# Editing a minibinder against a glutaredoxin domain-containing protein

The target is a glutaredoxin domain-containing protein from a Dehalococcoidia bacterium.

Target sequence: MSHSVTLYTAETCSWCVAVKEYLQAREIDFEQIDVSADPALAEQMVQKTGQMGVPVLDIDGNMVIGFNKREIDQLLGLV

Starting binder sequence: MNSKQRRFFKMFVKNFMKKASPKLAKEFEKALLKLVNSPDFSRKKHMKMIRKFIKKINKERAKKGKPLSDQQMDQYTHMGEMFFKHFKKLAN

Predicted structure:
Amino acid sequence: MSHSVTLYTAETCSWCVAVKEYLQAREIDFEQIDVSADPALAEQMVQKTGQMGVPVLDIDGNMVIGFNKREIDQLLGLV
Amino acid sequence: MNSKQRRFFKMFVKNFMKKASPKLAKEFEKALLKLVNSPDFSRKKHMKMIRKFIKKINKERAKKGKPLSDQQMDQYTHMGEMFFKHFKKLAN
């Protein structure tokens, strides 16, 4: 089953790289939004997720704050 | 500050201090407002203040038995860096 996965990142975010590598290793397709690129993207992230800190994953409308492997696996049906 | 900067400033302070006491949140807002209106406003001075307040937030949380994790500390740091970049960009 495919999932709608969006990863919110910023420049120089090592935990964002870790999440990206985790998703890539699992061959999960995702969109990346770099919220350091435009203040409007940062505002959109706050409006959609209630968070301003990265990383944040939106998996089928469910927000994962930070690199939480257990929560990511559960939402993606990997556990 | 122009209107876009003022809106972004308010959003940032609210989110950065979301889990802090109202007293600490007011302290941060006053300090940041003074800094962004100062001729000394620079990335280095900004991030020094950001790291100081992350420690103050963590001190409050530690007293409640919920210290910030390393990942959470990094999230706050990145919020501060993003604010500096975007606030400067909004100056036109």

All structures and outcomes here are computed predictions, not measurements, and real binding may differ.

## Phenylalanine 8 to isoleucine, glutamate 81 to glycine, leucine 90 to alanine

Do these edits to the binder cost us anything in binding?

No, predicted binding holds about level, and the starting design remains the parent sequence. In helix 1, Phe8 rests against the target's Pro39, Ala42, Glu43 and Met52, while isoleucine reaches only Pro39. In helix 4, Ala90 gives up the target's Pro39, and Gly81 loses a faint touch on its Thr12. New contacts from the binder's Met82, Lys85 and His86 may compensate.

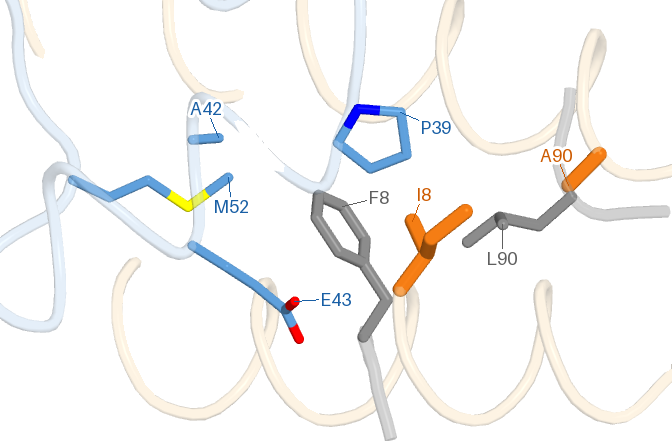
Phenylalanine 8 to isoleucine and leucine 90 to alanine, with old side chains gray, new ones orange, and the target's Pro39, Ala42, Glu43 and Met52 blue. In every panel, a dashed line is a polar contact in that particular model; the text follows the consensus of the predictions, so the two can differ.

## Arginine 7 to glutamate, phenylalanine 8 to tyrosine, methionine 11 to glutamate

Briefly, what is the expected effect of this trio on binding?

It is expected to diminish binding greatly, so the edits are dropped. The model cannot place this binder reliably. In the parent sequence, Arg7 forms a salt bridge with the target's Glu43, which Phe8 and Met11 also touch. Two new negative charges there could repel it, though no edit can be blamed individually.

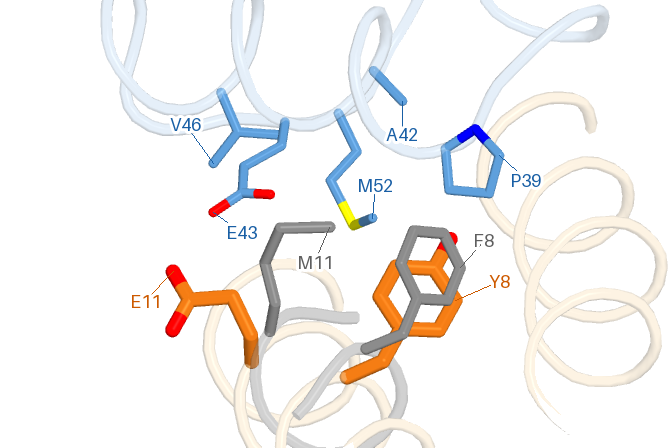
Phenylalanine 8 to tyrosine and methionine 11 to glutamate, with the target's Pro39, Ala42, Glu43, Val46 and Met52.

## Methionine 82 to tryptophan

May I ask whether methionine 82 to tryptophan is bad news for binding?

Yes, the prediction is very bad news, and methionine stays. From helix 4, it lies against the target's Val35 and Met52. Tryptophan keeps both and adds Ser36 and Ala42, but the binder's Phe8 loses the target's Ala42, and both Phe8 and Met11 lose its Met52. The bulky ring seems to crowd out helix 1.

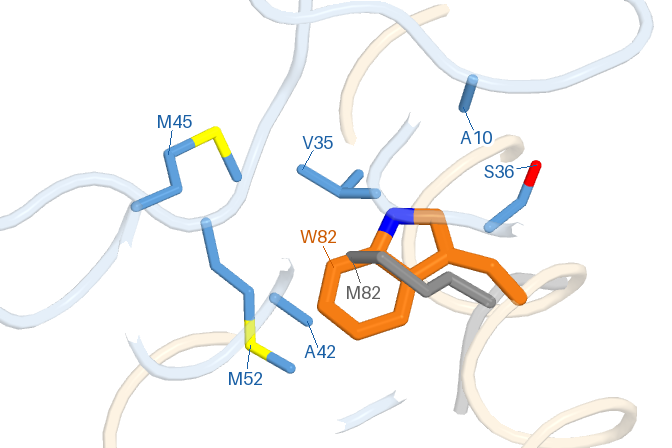
Methionine 82 to tryptophan, with the target's Val35, Ser36, Ala42 and Met52.

## Aspartate 74 to isoleucine

How's binding affected by aspartate 74 to isoleucine?

Negatively, according to the model, so aspartate is kept. This helix 4 residue both touches the target's Trp15 and hydrogen bonds to it. Isoleucine preserves the touch, but its hydrocarbon side chain cannot form the bond, which may account for the decline.

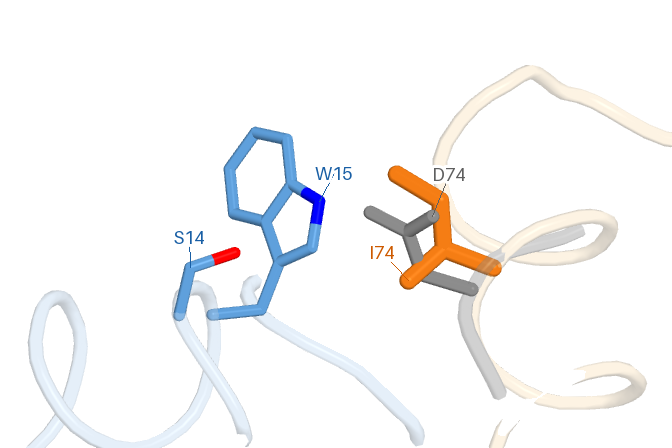
Aspartate 74 to isoleucine, beside the target's Ser14 and Trp15.

## Phenylalanine 12 to proline

Is there a cost in binding from phenylalanine 12 to proline?

Yes, a large predicted one, and the edit is discarded. Phe12 sits against the target's Met52, whereas the proline design has no dependable bound position. Proline removes the aromatic ring and lacks the backbone hydrogen that a helix needs, so it probably disrupts helix 1 as well.

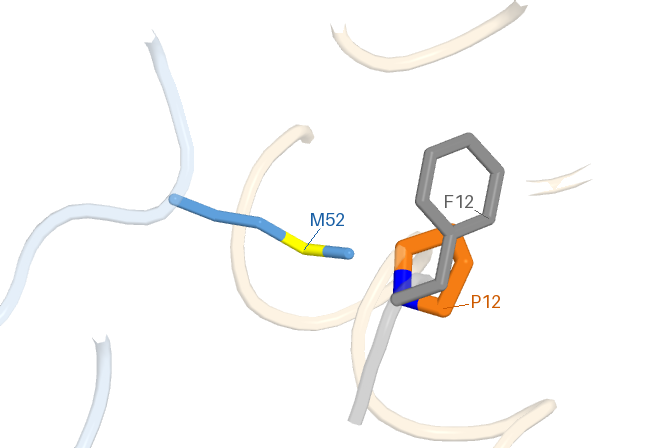
Phenylalanine 12 to proline, laid onto the parent sequence's pose, with the target's Met52.

## Glutamine 75 to valine

In short, what should we expect from glutamine 75 to valine?

Binding is expected to weaken, so glutamine remains. Gln75, in helix 4, lies against the target's Val54, while valine meets Gly53 instead. The shorter side chain may lack the reach for this loop, and it offers no polar group to the backbone there.

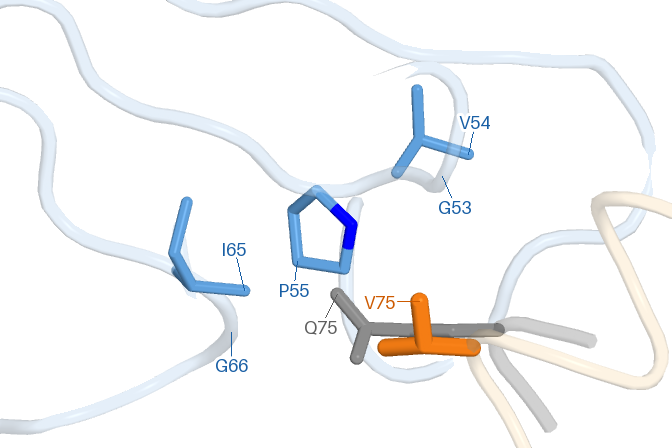
Glutamine 75 to valine, with the target's Gly53, Val54 and Pro55.

## Histidine 78 to threonine

Would histidine 78 to threonine be bad news for the binder?

No, it is predicted to be good news, and this design becomes the parent sequence. His78, in helix 4, presses on the target's Cys13. Threonine only grazes Ala10, Glu11, Thr12, Cys13 and Val54, and the binder's Phe8 loses the target's Glu43. These contacts do not explain the gain, though a compact side chain may fit more easily between the target's loops.

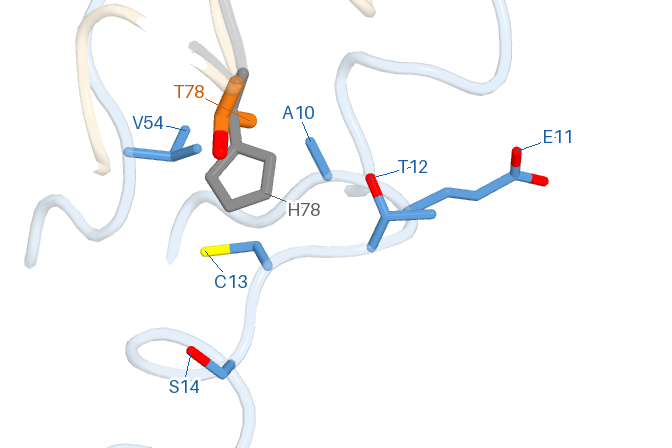
Histidine 78 to threonine, with the target's Ala10, Glu11, Thr12, Cys13 and Val54.

## Methionine 79 to isoleucine

How does binding respond to methionine 79 to isoleucine?

It falls in the prediction, so methionine is retained. Both side chains reach from helix 4 to the target's Met52 and Gly53, and the binder's Thr78 even gains a hydrogen bond to the target's Thr12 backbone. The contacts leave the loss unexplained. Perhaps a flexible, unbranched chain follows this loop better.

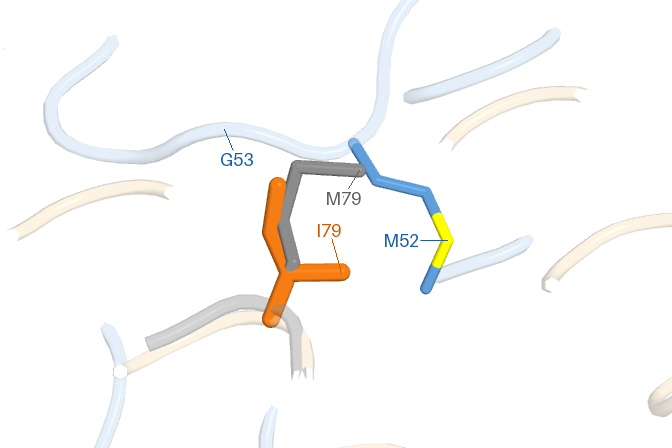
Methionine 79 to isoleucine, against the target's Met52 and Gly53.

## Arginine 7 to tyrosine, glutamine 75 to glutamate, methionine 79 to tyrosine

Do we give up any binding with these edits?

Yes, a great deal is predicted to be lost, and none is adopted. No trustworthy complex emerges. Tyr7 cannot make the salt bridge to the target's Glu43. Glutamate lacks the amide hydrogens with which Gln75 can bond to the target's Val54 backbone, and Tyr79 may be too bulky for its Met52 and Gly53. Any of these could contribute.

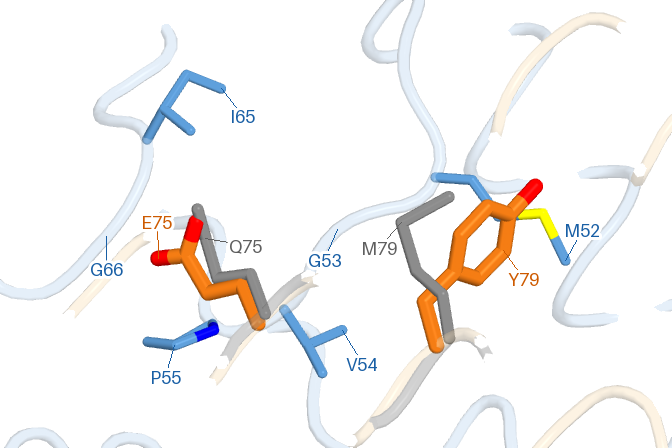
Glutamine 75 to glutamate and methionine 79 to tyrosine, laid onto the parent sequence's pose, with the target's Met52, Gly53 and Val54.

## Glutamine 71 to isoleucine, glutamate 81 to aspartate, histidine 86 to phenylalanine

Could you sum up the expected effect of these helix 4 edits?

They are expected to reduce binding sharply, so the parent sequence stands. Ile71 still touches the target's Trp15, Gly66 and Phe67, but loses the hydrogen bond to the Phe67 backbone. Asp81 only brushes the target's Thr12, to which glutamate bonds. Phe86 adds the target's Ala42 but cannot bond to its Val35 backbone, and the binder's Lys85 loses its bond to the target's Ser36. These polar losses may add up.

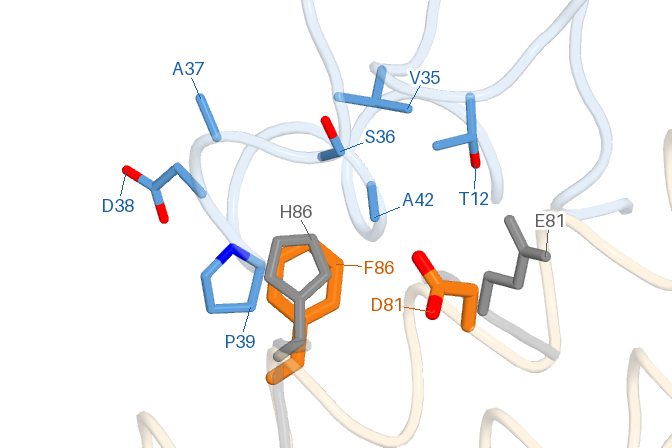
Histidine 86 to phenylalanine and glutamate 81 to aspartate, with the target's Thr12, Val35, Ser36, Pro39 and Ala42.

## Threonine 78 to valine, glutamate 81 to histidine, phenylalanine 87 to histidine

If you don't mind my asking, is this combination bad news for binding?

No, the model makes it good news, and all three edits enter the parent sequence. Valine is about threonine's size but nonpolar, and it turns glancing touches into packing against the target's Cys13 and Val54. His81 rests on the target's Thr12 in place of a hydrogen bond, while position 87 has no lasting target contact before or after. The binder's Gln75 loses its bond to the target's Val54 backbone. Valine's fit is a plausible cause of the gain, but it is not tested alone.

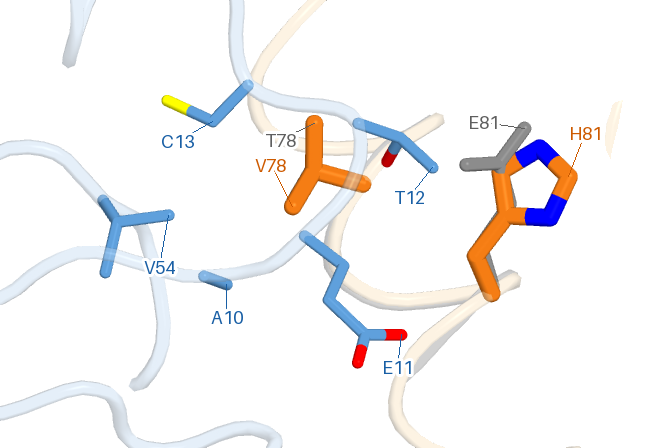
Threonine 78 to valine and glutamate 81 to histidine, with the target's Thr12, Cys13 and Val54.

## Asparagine 15 to threonine, valine 78 to alanine, histidine 86 to alanine

How's binding affected when these edits come together?

Negatively, in the prediction, and they are set aside. In helix 1, position 15 moves from the target's Met52 to Val46 and Gln51. Ala78 only skims the target's Thr12 and Val54. Ala86 keeps the target's Pro39 but loses Ser36, Asp38 and the Val35 backbone bond. The alanines may leave gaps, although the three effects cannot be separated.

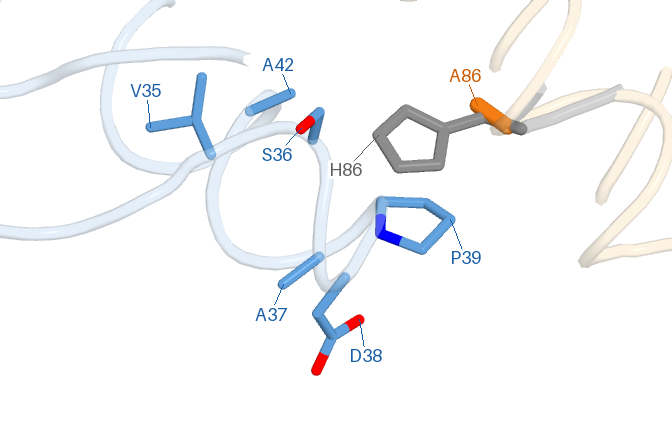
Histidine 86 to alanine, with the target's Val35, Ser36, Asp38 and Pro39.

## Aspartate 74 to glutamate, methionine 82 to phenylalanine, leucine 90 to valine

Does this set of edits cost any binding?

Yes, predicted binding drops steeply, and the set is rejected. Asp74 now only rests on the target's Trp15, while Glu74 adds Cys13 and hydrogen bonds to Ser14 and Trp15. Phe82 spreads from the target's Val35 onto Ala10, Ser36 and Met52, and Val90 nearly loses its Pro39. The mostly richer contacts do not explain the fall. A ring at 82 is a suspect, given the tryptophan design.

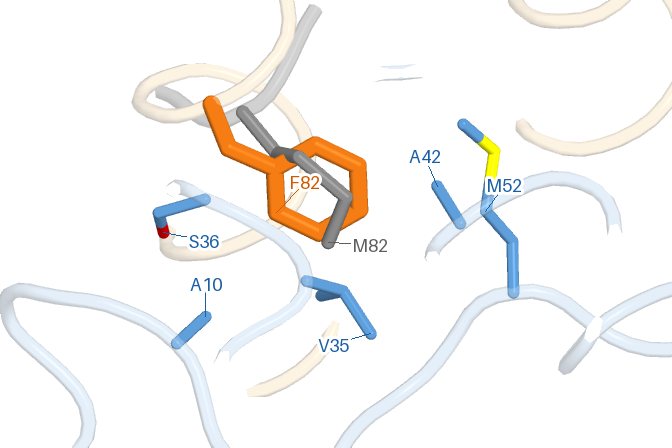
Methionine 82 to phenylalanine, with the target's Ala10, Val35, Ser36 and Met52.

## Valine 78 to leucine

What, is the expected effect of valine 78 to leucine?

It is expected to diminish binding, so valine stays. Leucine keeps the target's Cys13 but misses Val54. Further along helix 4, His81 and Lys85 stop packing against the target's Thr12 and Glu11, respectively. Despite small gains elsewhere, leucine appears too long for this spot, much as histidine may be.

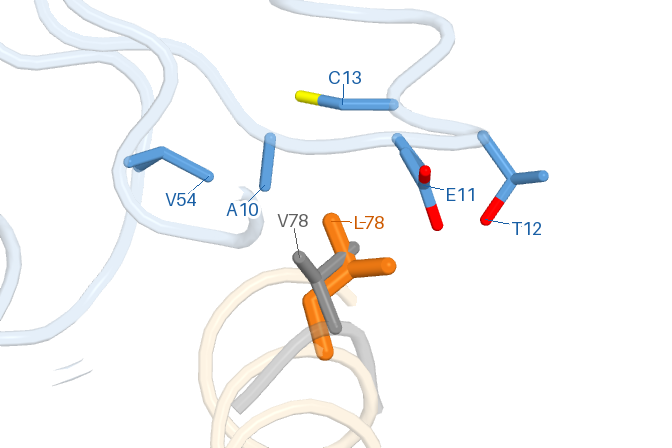
Valine 78 to leucine, with the target's Glu11, Thr12, Cys13 and Val54.

## Methionine 79 to valine

I would like to ask whether methionine 79 to valine is bad news for binding.

Yes, by the model's estimate it is, and methionine is kept. Valine holds the target's Met52 but loses Gly53. The binder's Phe8 also loses the target's Met52, and Val78 loses its Val54. Together with the isoleucine design, this suggests that branching near the backbone suits position 79 poorly.

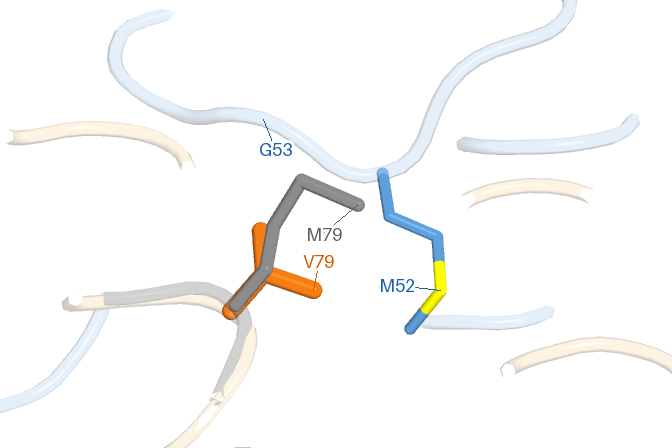
Methionine 79 to valine, against the target's Met52 and Gly53.

## Glutamine 71 to leucine

How's binding affected by glutamine 71 to leucine?

It isn't, really, as far as the model can tell, so the parent sequence is unchanged. Leucine covers the target's Trp15, Gly66 and Phe67 as glutamine does, without the bond to the Phe67 backbone. That bond seems dispensable, perhaps because the binder's Gln75 regains one to the target's Val54 backbone.

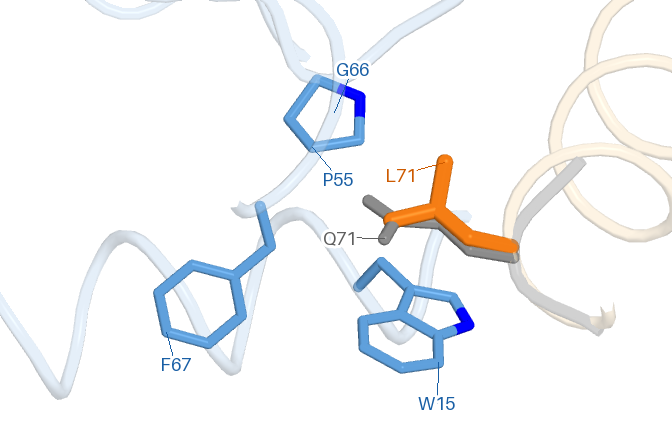
Glutamine 71 to leucine, with the target's Trp15, Gly66 and Phe67.

## Histidine 86 to valine

Does histidine 86 to valine cost us anything?

Yes, predicted binding is weaker, and histidine remains. Valine touches the target's Ser36 and Pro39 but loses Asp38 and the Val35 backbone bond. Phenylalanine and alanine also lack that bond, so histidine's ability to both pack and donate a hydrogen bond probably matters.

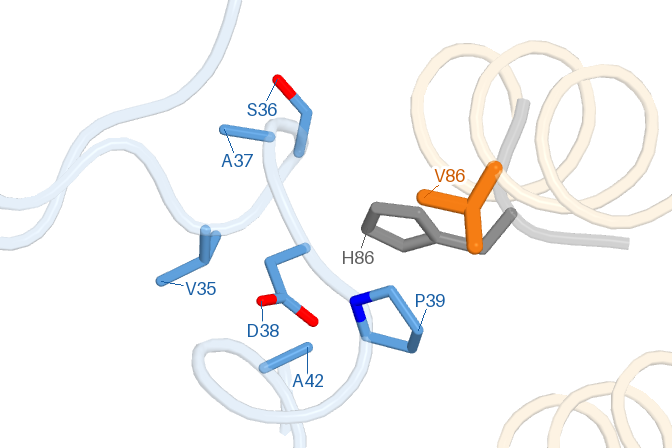
Histidine 86 to valine, with the target's Val35, Ser36, Asp38 and Pro39.

## What does this target want from a binder?

The best design carries histidine 78 to valine (by way of threonine), glutamate 81 to histidine and phenylalanine 87 to histidine. It is predicted to bind far better than the start, with a confidently modelled interface.

Final binder sequence: MNSKQRRFFKMFVKNFMKKASPKLAKEFEKALLKLVNSPDFSRKKHMKMIRKFIKKINKERAKKGKPLSDQQMDQYTVMGHMFFKHHKKLAN

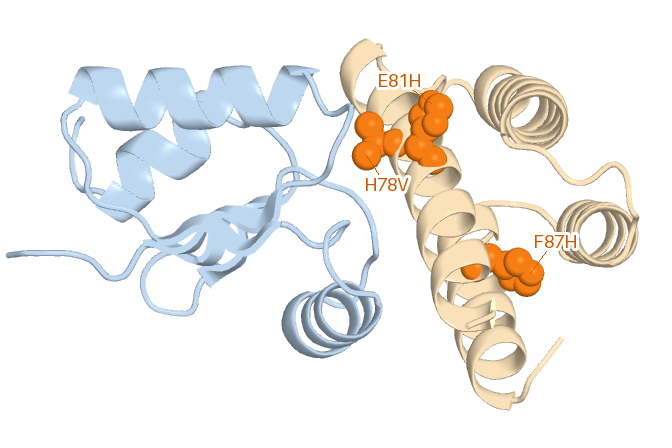
The whole final complex, with the target pale blue, the binder pale orange and side chains that differ from the start as orange spheres.

The predictions favor nonpolar cover around the target's Met52, supplied by the binder's Phe8, Met11, Phe12 and Met79, with Met82 nearby on the target's Val35. Flexible methionines fare best at 79 and 82, and position 78 prefers a compact, branched side chain against the target's Cys13 and Val54.

Polar residues complete the interface. Arg7 and Lys85 pair with the target's Glu43 and Glu11, and Lys18, His86 and Lys89 bond to its backbone. The model prefers aspartate at 74 and glutamine at 75 to branched nonpolar replacements, while position 71 accepts leucine.

The predictions argue against proline in helix 1, rings at 82, early branching at 79, longer side chains at 78 and nonpolar replacements for His86. Acidic residues facing the target's Glu43 also look risky, though they appear only in combination. Added contacts alone do not make a better predicted binder.